The binder covered a largely helical surface of a DUF3077 domain-containing protein from the Azotobacter group. Leucines, alanines and a valine lay there beside a tryptophan and a tyrosine, with charged side chains and histidines among them.

Target sequence: MSTIVRTTDAIADEAIGTIAFGQEHSTWLSALMVAIRLDAEHNQGRRVADLATLGHYLASDCANYLDTQSSDLRRELEAQEVAK

The starting design was a 93-residue minibinder that met this surface with two helices: SEEQEEREAEIEEILKALRSLYKKLNERIREAEADEELSEEERRRKLKMLRRFAKGARELIEFLMDLEADSEALKEFLKELREFVPEEKKYEE

Modelled complex:
């Protein structure tokens, strides 16, 4: 199935979805940073390690996905140019 | 007060984001449970990790909801902090 060259519109739609994925992860990470501050202020930092571990998981997942998508979409655009 | 309103809005914004995260973590748990391409050991390890994250997110949501419900207690706590730290004029924004 991977030999089909997609239209430019389809590639652009996936790129926009990739950006939305990144925006969603950024929103979660921002909330986790504030939560860590509140944990320090009101819970003696008892959750800091678990919150940081979750944040690292989300950031790593996002970075890996964005890297994969950037490479794949660039490759598809290059394949589209060759097929012309 | 203005400080209380800002803090309550901050907590509400965080709760919205955390509920979204909790929902997503549960979706990833269901996906891992159904993923036939994972080995049994890979699935077990992934589920253990995801369930720990989901539990942490739920507990954080519950903590923040309790904190919001105790806004009077939070107000008194902040008043005590001001007594130990010289007043600053930088929070009016």
């Amino acid at each position: 199935m991977s030999t089909i060259v997609r239209t430019t519109d389809a590639i652009a739609d996936e790129a926009i979805g990739t950006i939305a994925f990144g925006q969603e992860h950024s929103t979660w990470l921002s909330a986790l940073m504030v939560a860590i501050r509140l944990d320090a202020e009101h819970n003696q930092g008892r959750r800091v390690a678990d919150l940081a571990t979750l944040g690292h998981y989300l950031a790593s997942d996002c970075a890996n996905y964005l890297d994969t998508q950037s490479s794949d979409l660039r490759r598809e655009l290059e394949a589209q140019e060759v097929a012309k | 007060s203005e400080e209380q309103e800002e803090r309550e809005a901050e907590i509400e914004e965080i709760l919205k984001a955390l509920r979204s995260l909790y929902k997503k973590l549960n979706e990833r748990i269901r996906e891992a449970e159904a993923d036939e391409e994972l080995s049994e050991e890979e699935r077990r390890r992934k589920l253990k990790m995801l369930r720990r994250f989901a539990k942490g997110a739920r507990e954080l949501i519950e903590f923040l909801m309790d904190l919001e419900a105790d806004s009077e207690a939070l107000k008194e706590f902040l008043k005590e902090l001001r007594e130990f730290v010289p007043e600053e004029k930088k929070y009016e924004e």

All structures and binding outcomes described here were computed, and none was measured.

On the binder's first helix, Ile14 and Leu18 rested on target Ala31, while Ser20, Leu21 and Lys24 gathered around target Trp28. On its second helix, Met49, Leu50 and Phe53 met target Tyr57, and Phe63 and Leu67 reached target His42. Every mutation was made in the binder, and each mutant was compared with its parent, the best design up to that point.

L21M was predicted to impair binding severely. Leu21, on the first helix, had lain against target Trp28 and Leu58, whereas methionine kept Trp28 but traded Leu58 for Leu54. The binder shifted: its Arg28 lost a hydrogen bond to target Tyr57, and its Phe63 left target His42 and met Asp39. The longer, unbranched side chain may have been unable to fit without displacing the binder. Leucine stayed.

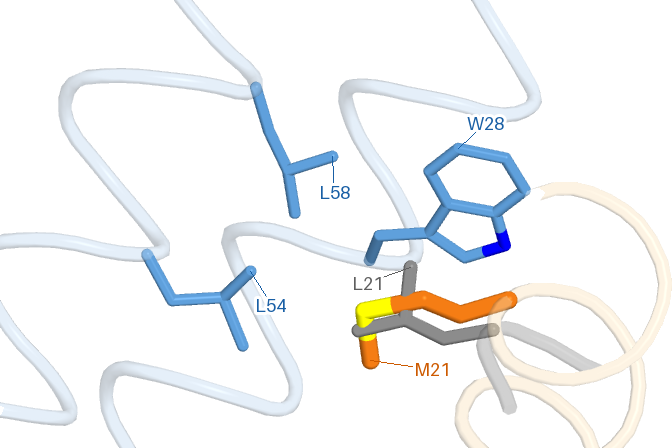
L21M beside target Trp28, Leu54 and Leu58, with the old side chain in gray, the new one in orange and target residues in blue. The close-ups each come from a single predicted structure, whose polar contacts are dashed; the text counts only contacts that most of the models share.

The L60A mutant's modelled affinity appeared higher than the parent's. On the second helix, Leu60 had touched target Ala35 and Leu51, and alanine kept only Leu51. Losing a contact does not itself explain a gain, but leucine may have been too bulky to let the helix settle. This mutant became the parent.

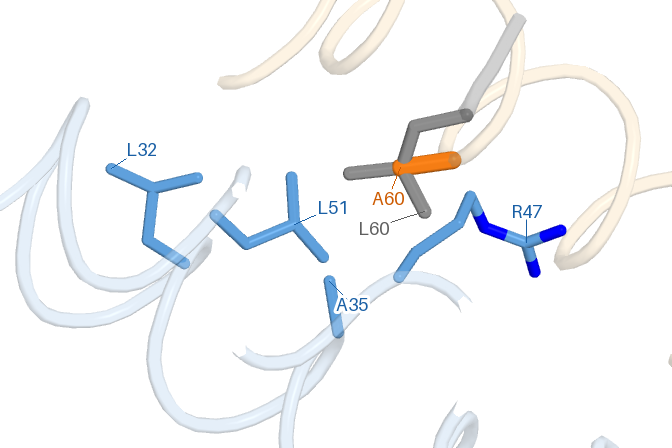
L60A with target Leu32, Ala35, Arg47 and Leu51.

With G56T, predicted affinity rose. Gly56, a turn earlier on the same helix, had only grazed target Leu51, while threonine sat against both Asp50 and Leu51. A short side chain probably filled space that glycine had left empty. The mutation was carried forward alongside L60A.

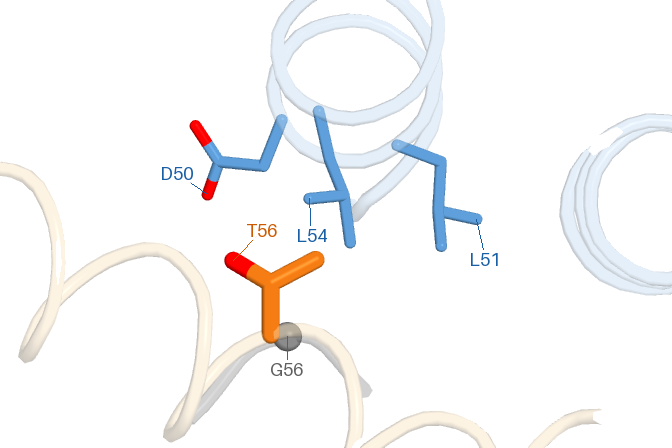
G56T with target Asp50, Leu51 and Leu54.

F53L was a probable wash in the prediction. Leucine reached the same target residues as the second-helix phenylalanine: Thr53, Leu54 and Tyr57. Some contacts changed elsewhere, including the loss of a salt bridge from binder Arg52 to target Asp50. The patch seemed to accept an aliphatic side chain as readily as a ring, and the parent was kept.

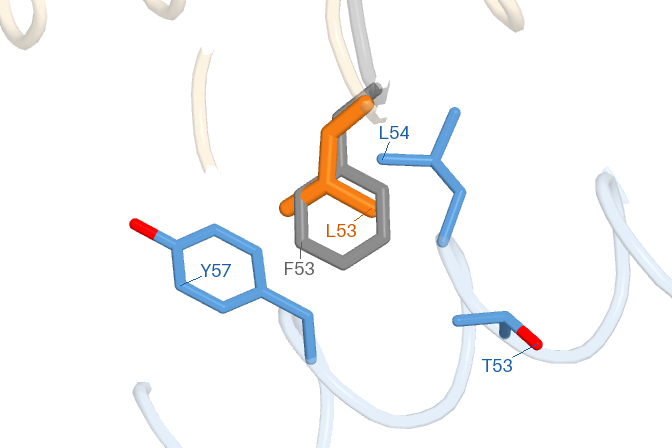
F53L with target Thr53, Leu54 and Tyr57.

The F77Y mutant's computed affinity seemed the same as the parent's. Binder Phe77 had leaned on target Val34, Arg37 and Leu38 in the parent, but tyrosine, with its added hydroxyl, made no lasting contact with the target. That packing apparently contributed little. The mutation was not adopted.

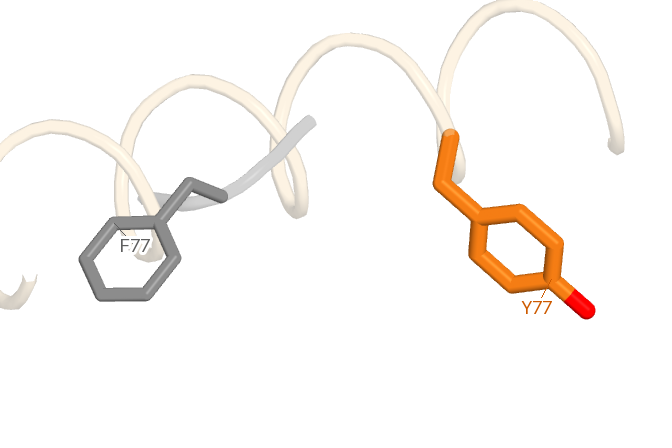
F77Y with the old binder laid onto the new pose and no target residue near enough to be drawn.

For R28N, expected affinity stayed level. Arg28, on the first helix, had formed a hydrogen bond to target Tyr57 and a salt bridge with Asp61, and the shorter, neutral asparagine held neither. Polar pairs often gain little over their interactions with water, which may explain the tolerance. Arginine remained.

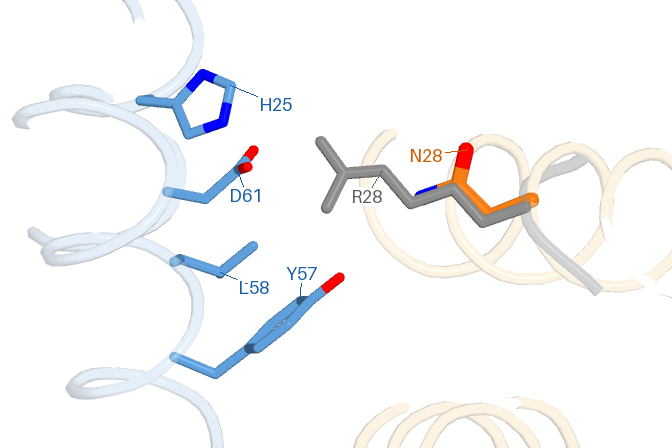
R28N with target His25, Tyr57, Leu58 and Asp61.

T56S made no clear difference to predicted binding. Serine, which lacks threonine's methyl group, only brushed target Asp50 and Leu51, while binder Leu18 and Leu64 picked up target Leu32 and Ala35, respectively. Since serine did about as well, threonine's advantage over glycine may have owed as much to a less flexible backbone as to snug packing. Threonine was retained.

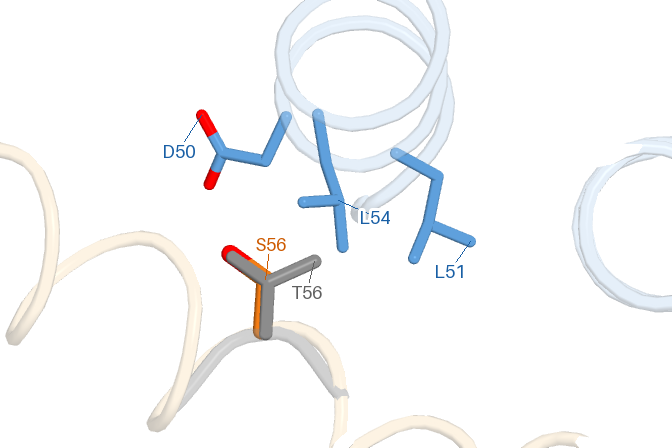
T56S with target Asp50, Leu51 and Leu54.

Seemingly, the S20F mutant matched the parent in modelled affinity. On the first helix, serine's hydrogen bond to target Trp28 gave way to a ring lying against Glu24 and Trp28. Binder Arg28 gained a hydrogen bond to target His25, while binder Leu21 and Leu25 lost some packing. Gains and losses may have cancelled, and the parent stood.

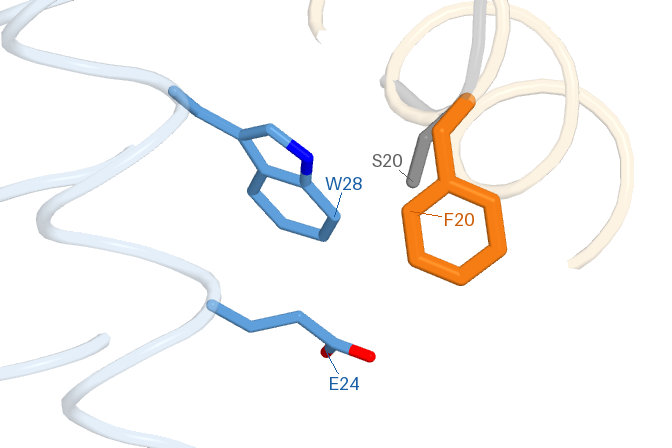
S20F with target Glu24 and Trp28.

With F53Y, predicted affinity held steady. Tyrosine kept phenylalanine's contacts with target Leu54 and Tyr57 but let go of Thr53. Together with the leucine mutant, this suggested that several sizeable side chains could cover the patch about equally well. Phe53 was kept.

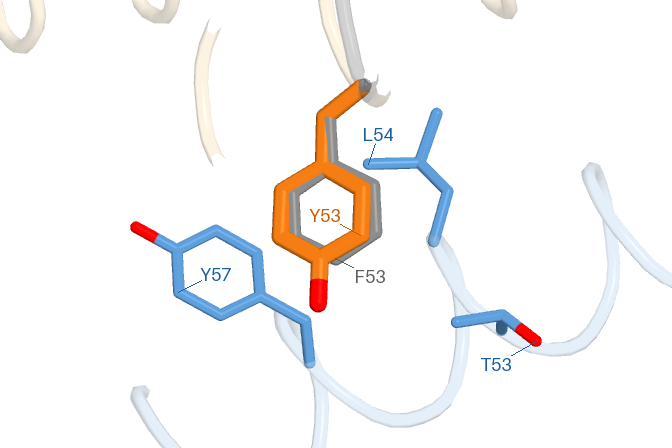
F53Y with target Thr53, Leu54 and Tyr57.

I14Y came out of the computation as roughly neutral. Tyrosine lay on target Ala31 and Val34, as the first-helix isoleucine had, and binder Leu18 gained contact with target Leu32. Exchanging one bulky side chain for another apparently changed little, so the mutation was set aside.

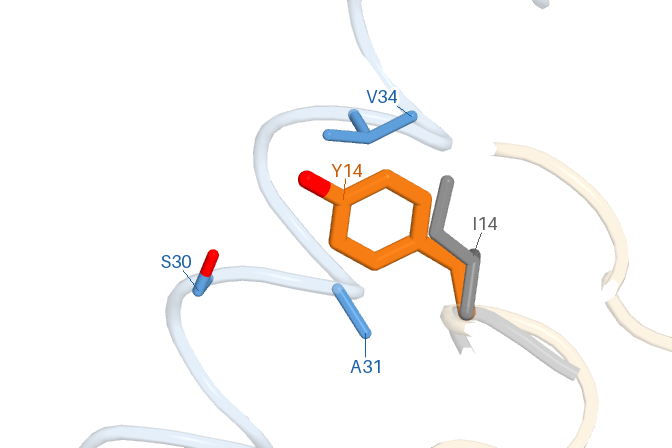
I14Y with target Ser30, Ala31 and Val34.

The I14A mutant's predicted affinity was higher than the parent's. Alanine still touched target Ala31 and Val34, and binder Ile11, Ala17 and Leu18 now met target Leu38, Thr27 and Leu32, respectively. Farther along, binder Leu21 lost target Leu32 and binder Leu25 lost target Leu54. A lone methyl group plausibly let this stretch of helix seat more closely. This mutant became the parent, carrying L60A and G56T with it.

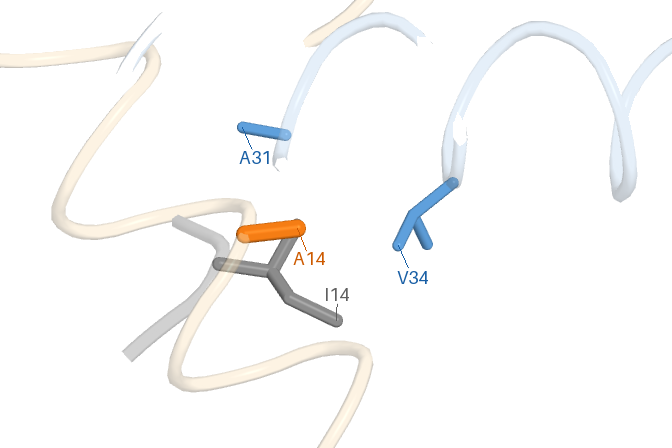
I14A with target Ala31 and Val34.

For F63L, computed affinity stayed about level. The second-helix phenylalanine had spanned target Leu38, Asp39, His42 and Asn43. Leucine kept Leu38 and Asp39, and binder Leu64 gained target Ala35. Either the ring's extra reach mattered little or the neighbouring contact made up for it. Phenylalanine stayed.

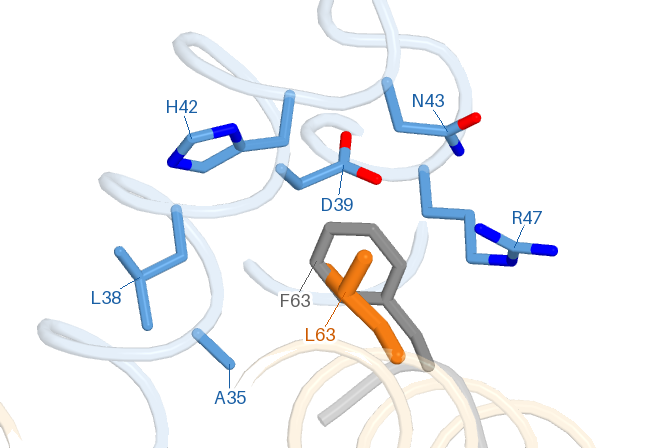
F63L with target Ala35, Leu38, Asp39, His42, Asn43 and Arg47.

L21V was predicted to be a wash. Valine held on to target Trp28 and Leu58 but not Leu54, while binder Ser20 and Leu50 gained packing against target Trp28 and Tyr57, respectively. Although methionine had been tested in an earlier parent, the contrast suggested that this site suited a branched side chain that stayed on Leu58. Leucine was retained.

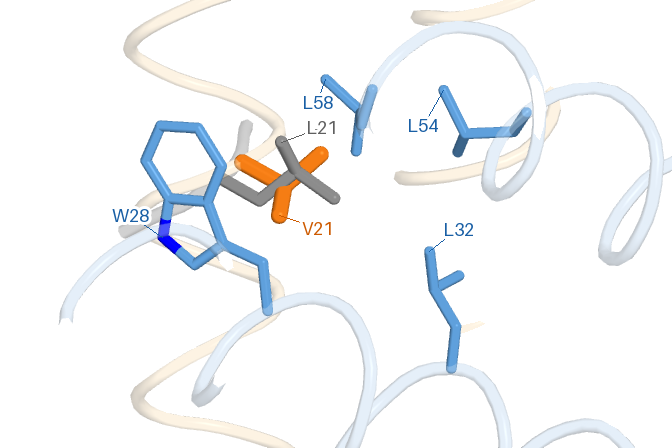
L21V with target Trp28, Leu32, Leu54 and Leu58.

The A14L mutant's modelled affinity appeared lower than the parent's. Leucine touched target Ala31 and Val34 just as alanine had, but binder Glu10 came off target Val34 and binder Arg7 lost its salt bridge with target Glu41. New packing elsewhere did not compensate. Bulk here probably propped the start of the helix away from the target, consistent with isoleucine and tyrosine also trailing alanine. Ala14 remained.

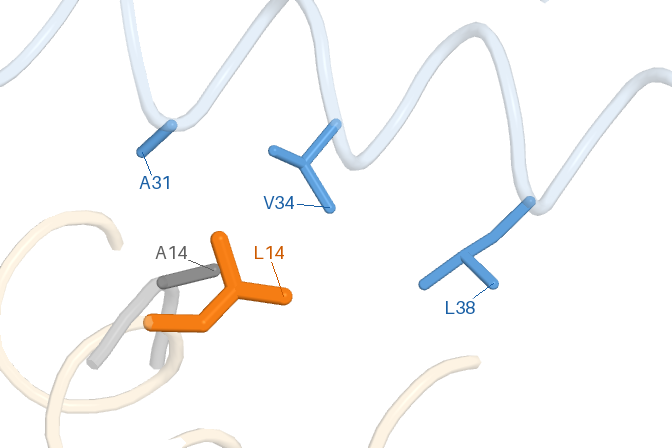
A14L with target Ala31, Val34 and Leu38.

With R7F, expected affinity was essentially unchanged. Early in the first helix, Arg7 had rested on target Leu38 and paired with Glu41, but it also sat near the positive charge of target Arg37. Phenylalanine kept only Leu38. Removing an attraction and a repulsion together may have balanced out, and the parent was kept.

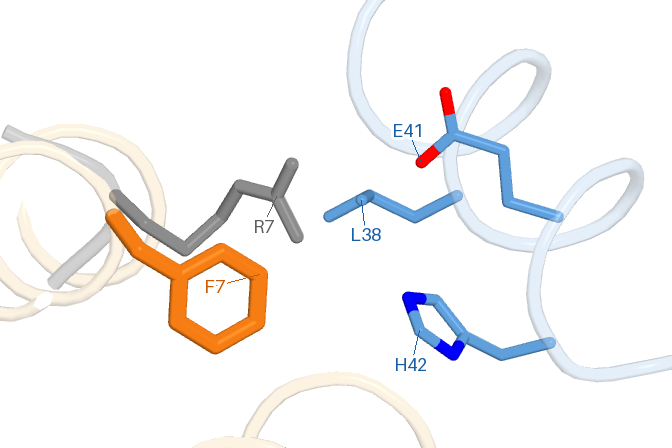
R7F with target Leu38, Glu41 and His42.

L67E had little predicted effect on binding. On the second helix, Leu67 had lain against target Leu38 and His42. Glutamate gave up Leu38 but stayed on His42 and formed a hydrogen bond to it, seemingly a fair trade at the edge of the interface. The mutation was not carried forward.

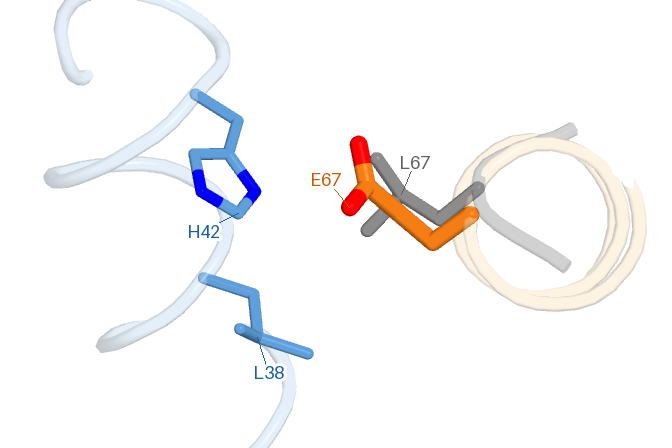
L67E with target Leu38 and His42.

The best design overall combined I14A, G56T and L60A. It was predicted to bind far better than the starting design, and its interface was modelled with confidence.

Final sequence: SEEQEEREAEIEEALKALRSLYKKLNERIREAEADEELSEEERRRKLKMLRRFAKTAREAIEFLMDLEADSEALKEFLKELREFVPEEKKYEE

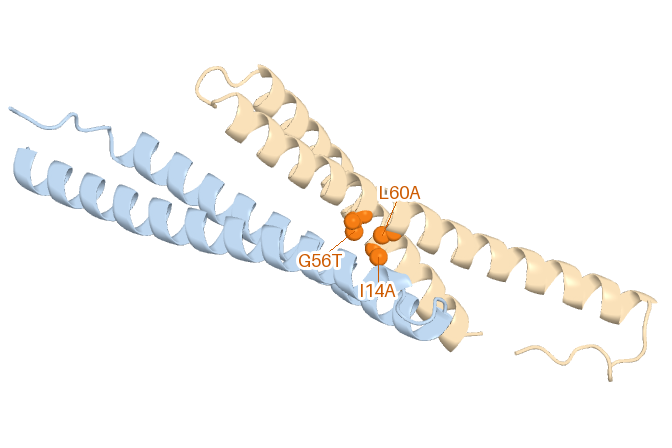
The final complex, with the target in pale blue, the binder in pale orange and the side chains changed by I14A, G56T and L60A as orange spheres.

Taken together, the predictions favored a hydrophobic interface with small side chains at key points. They preferred alanine at binder position 14, against target Ala31 and Val34, and at position 60, near target Leu51. At binder position 56, facing target Asp50 and Leu51, threonine beat glycine and serine served about as well. Larger binder residues appeared to carry the adjoining patch: a branched leucine or valine at position 21 on target Trp28 and Leu58, and phenylalanine, leucine or tyrosine at position 53 on target Leu54 and Tyr57.

Binder positions 7, 20, 28, 63, 67 and 77 each tolerated the one substitution tried, even when it removed a salt bridge or hydrogen bond. The choices to avoid, according to the predictions, were bulky side chains at position 14, leucine at 60, glycine at 56 and, above all, methionine at 21.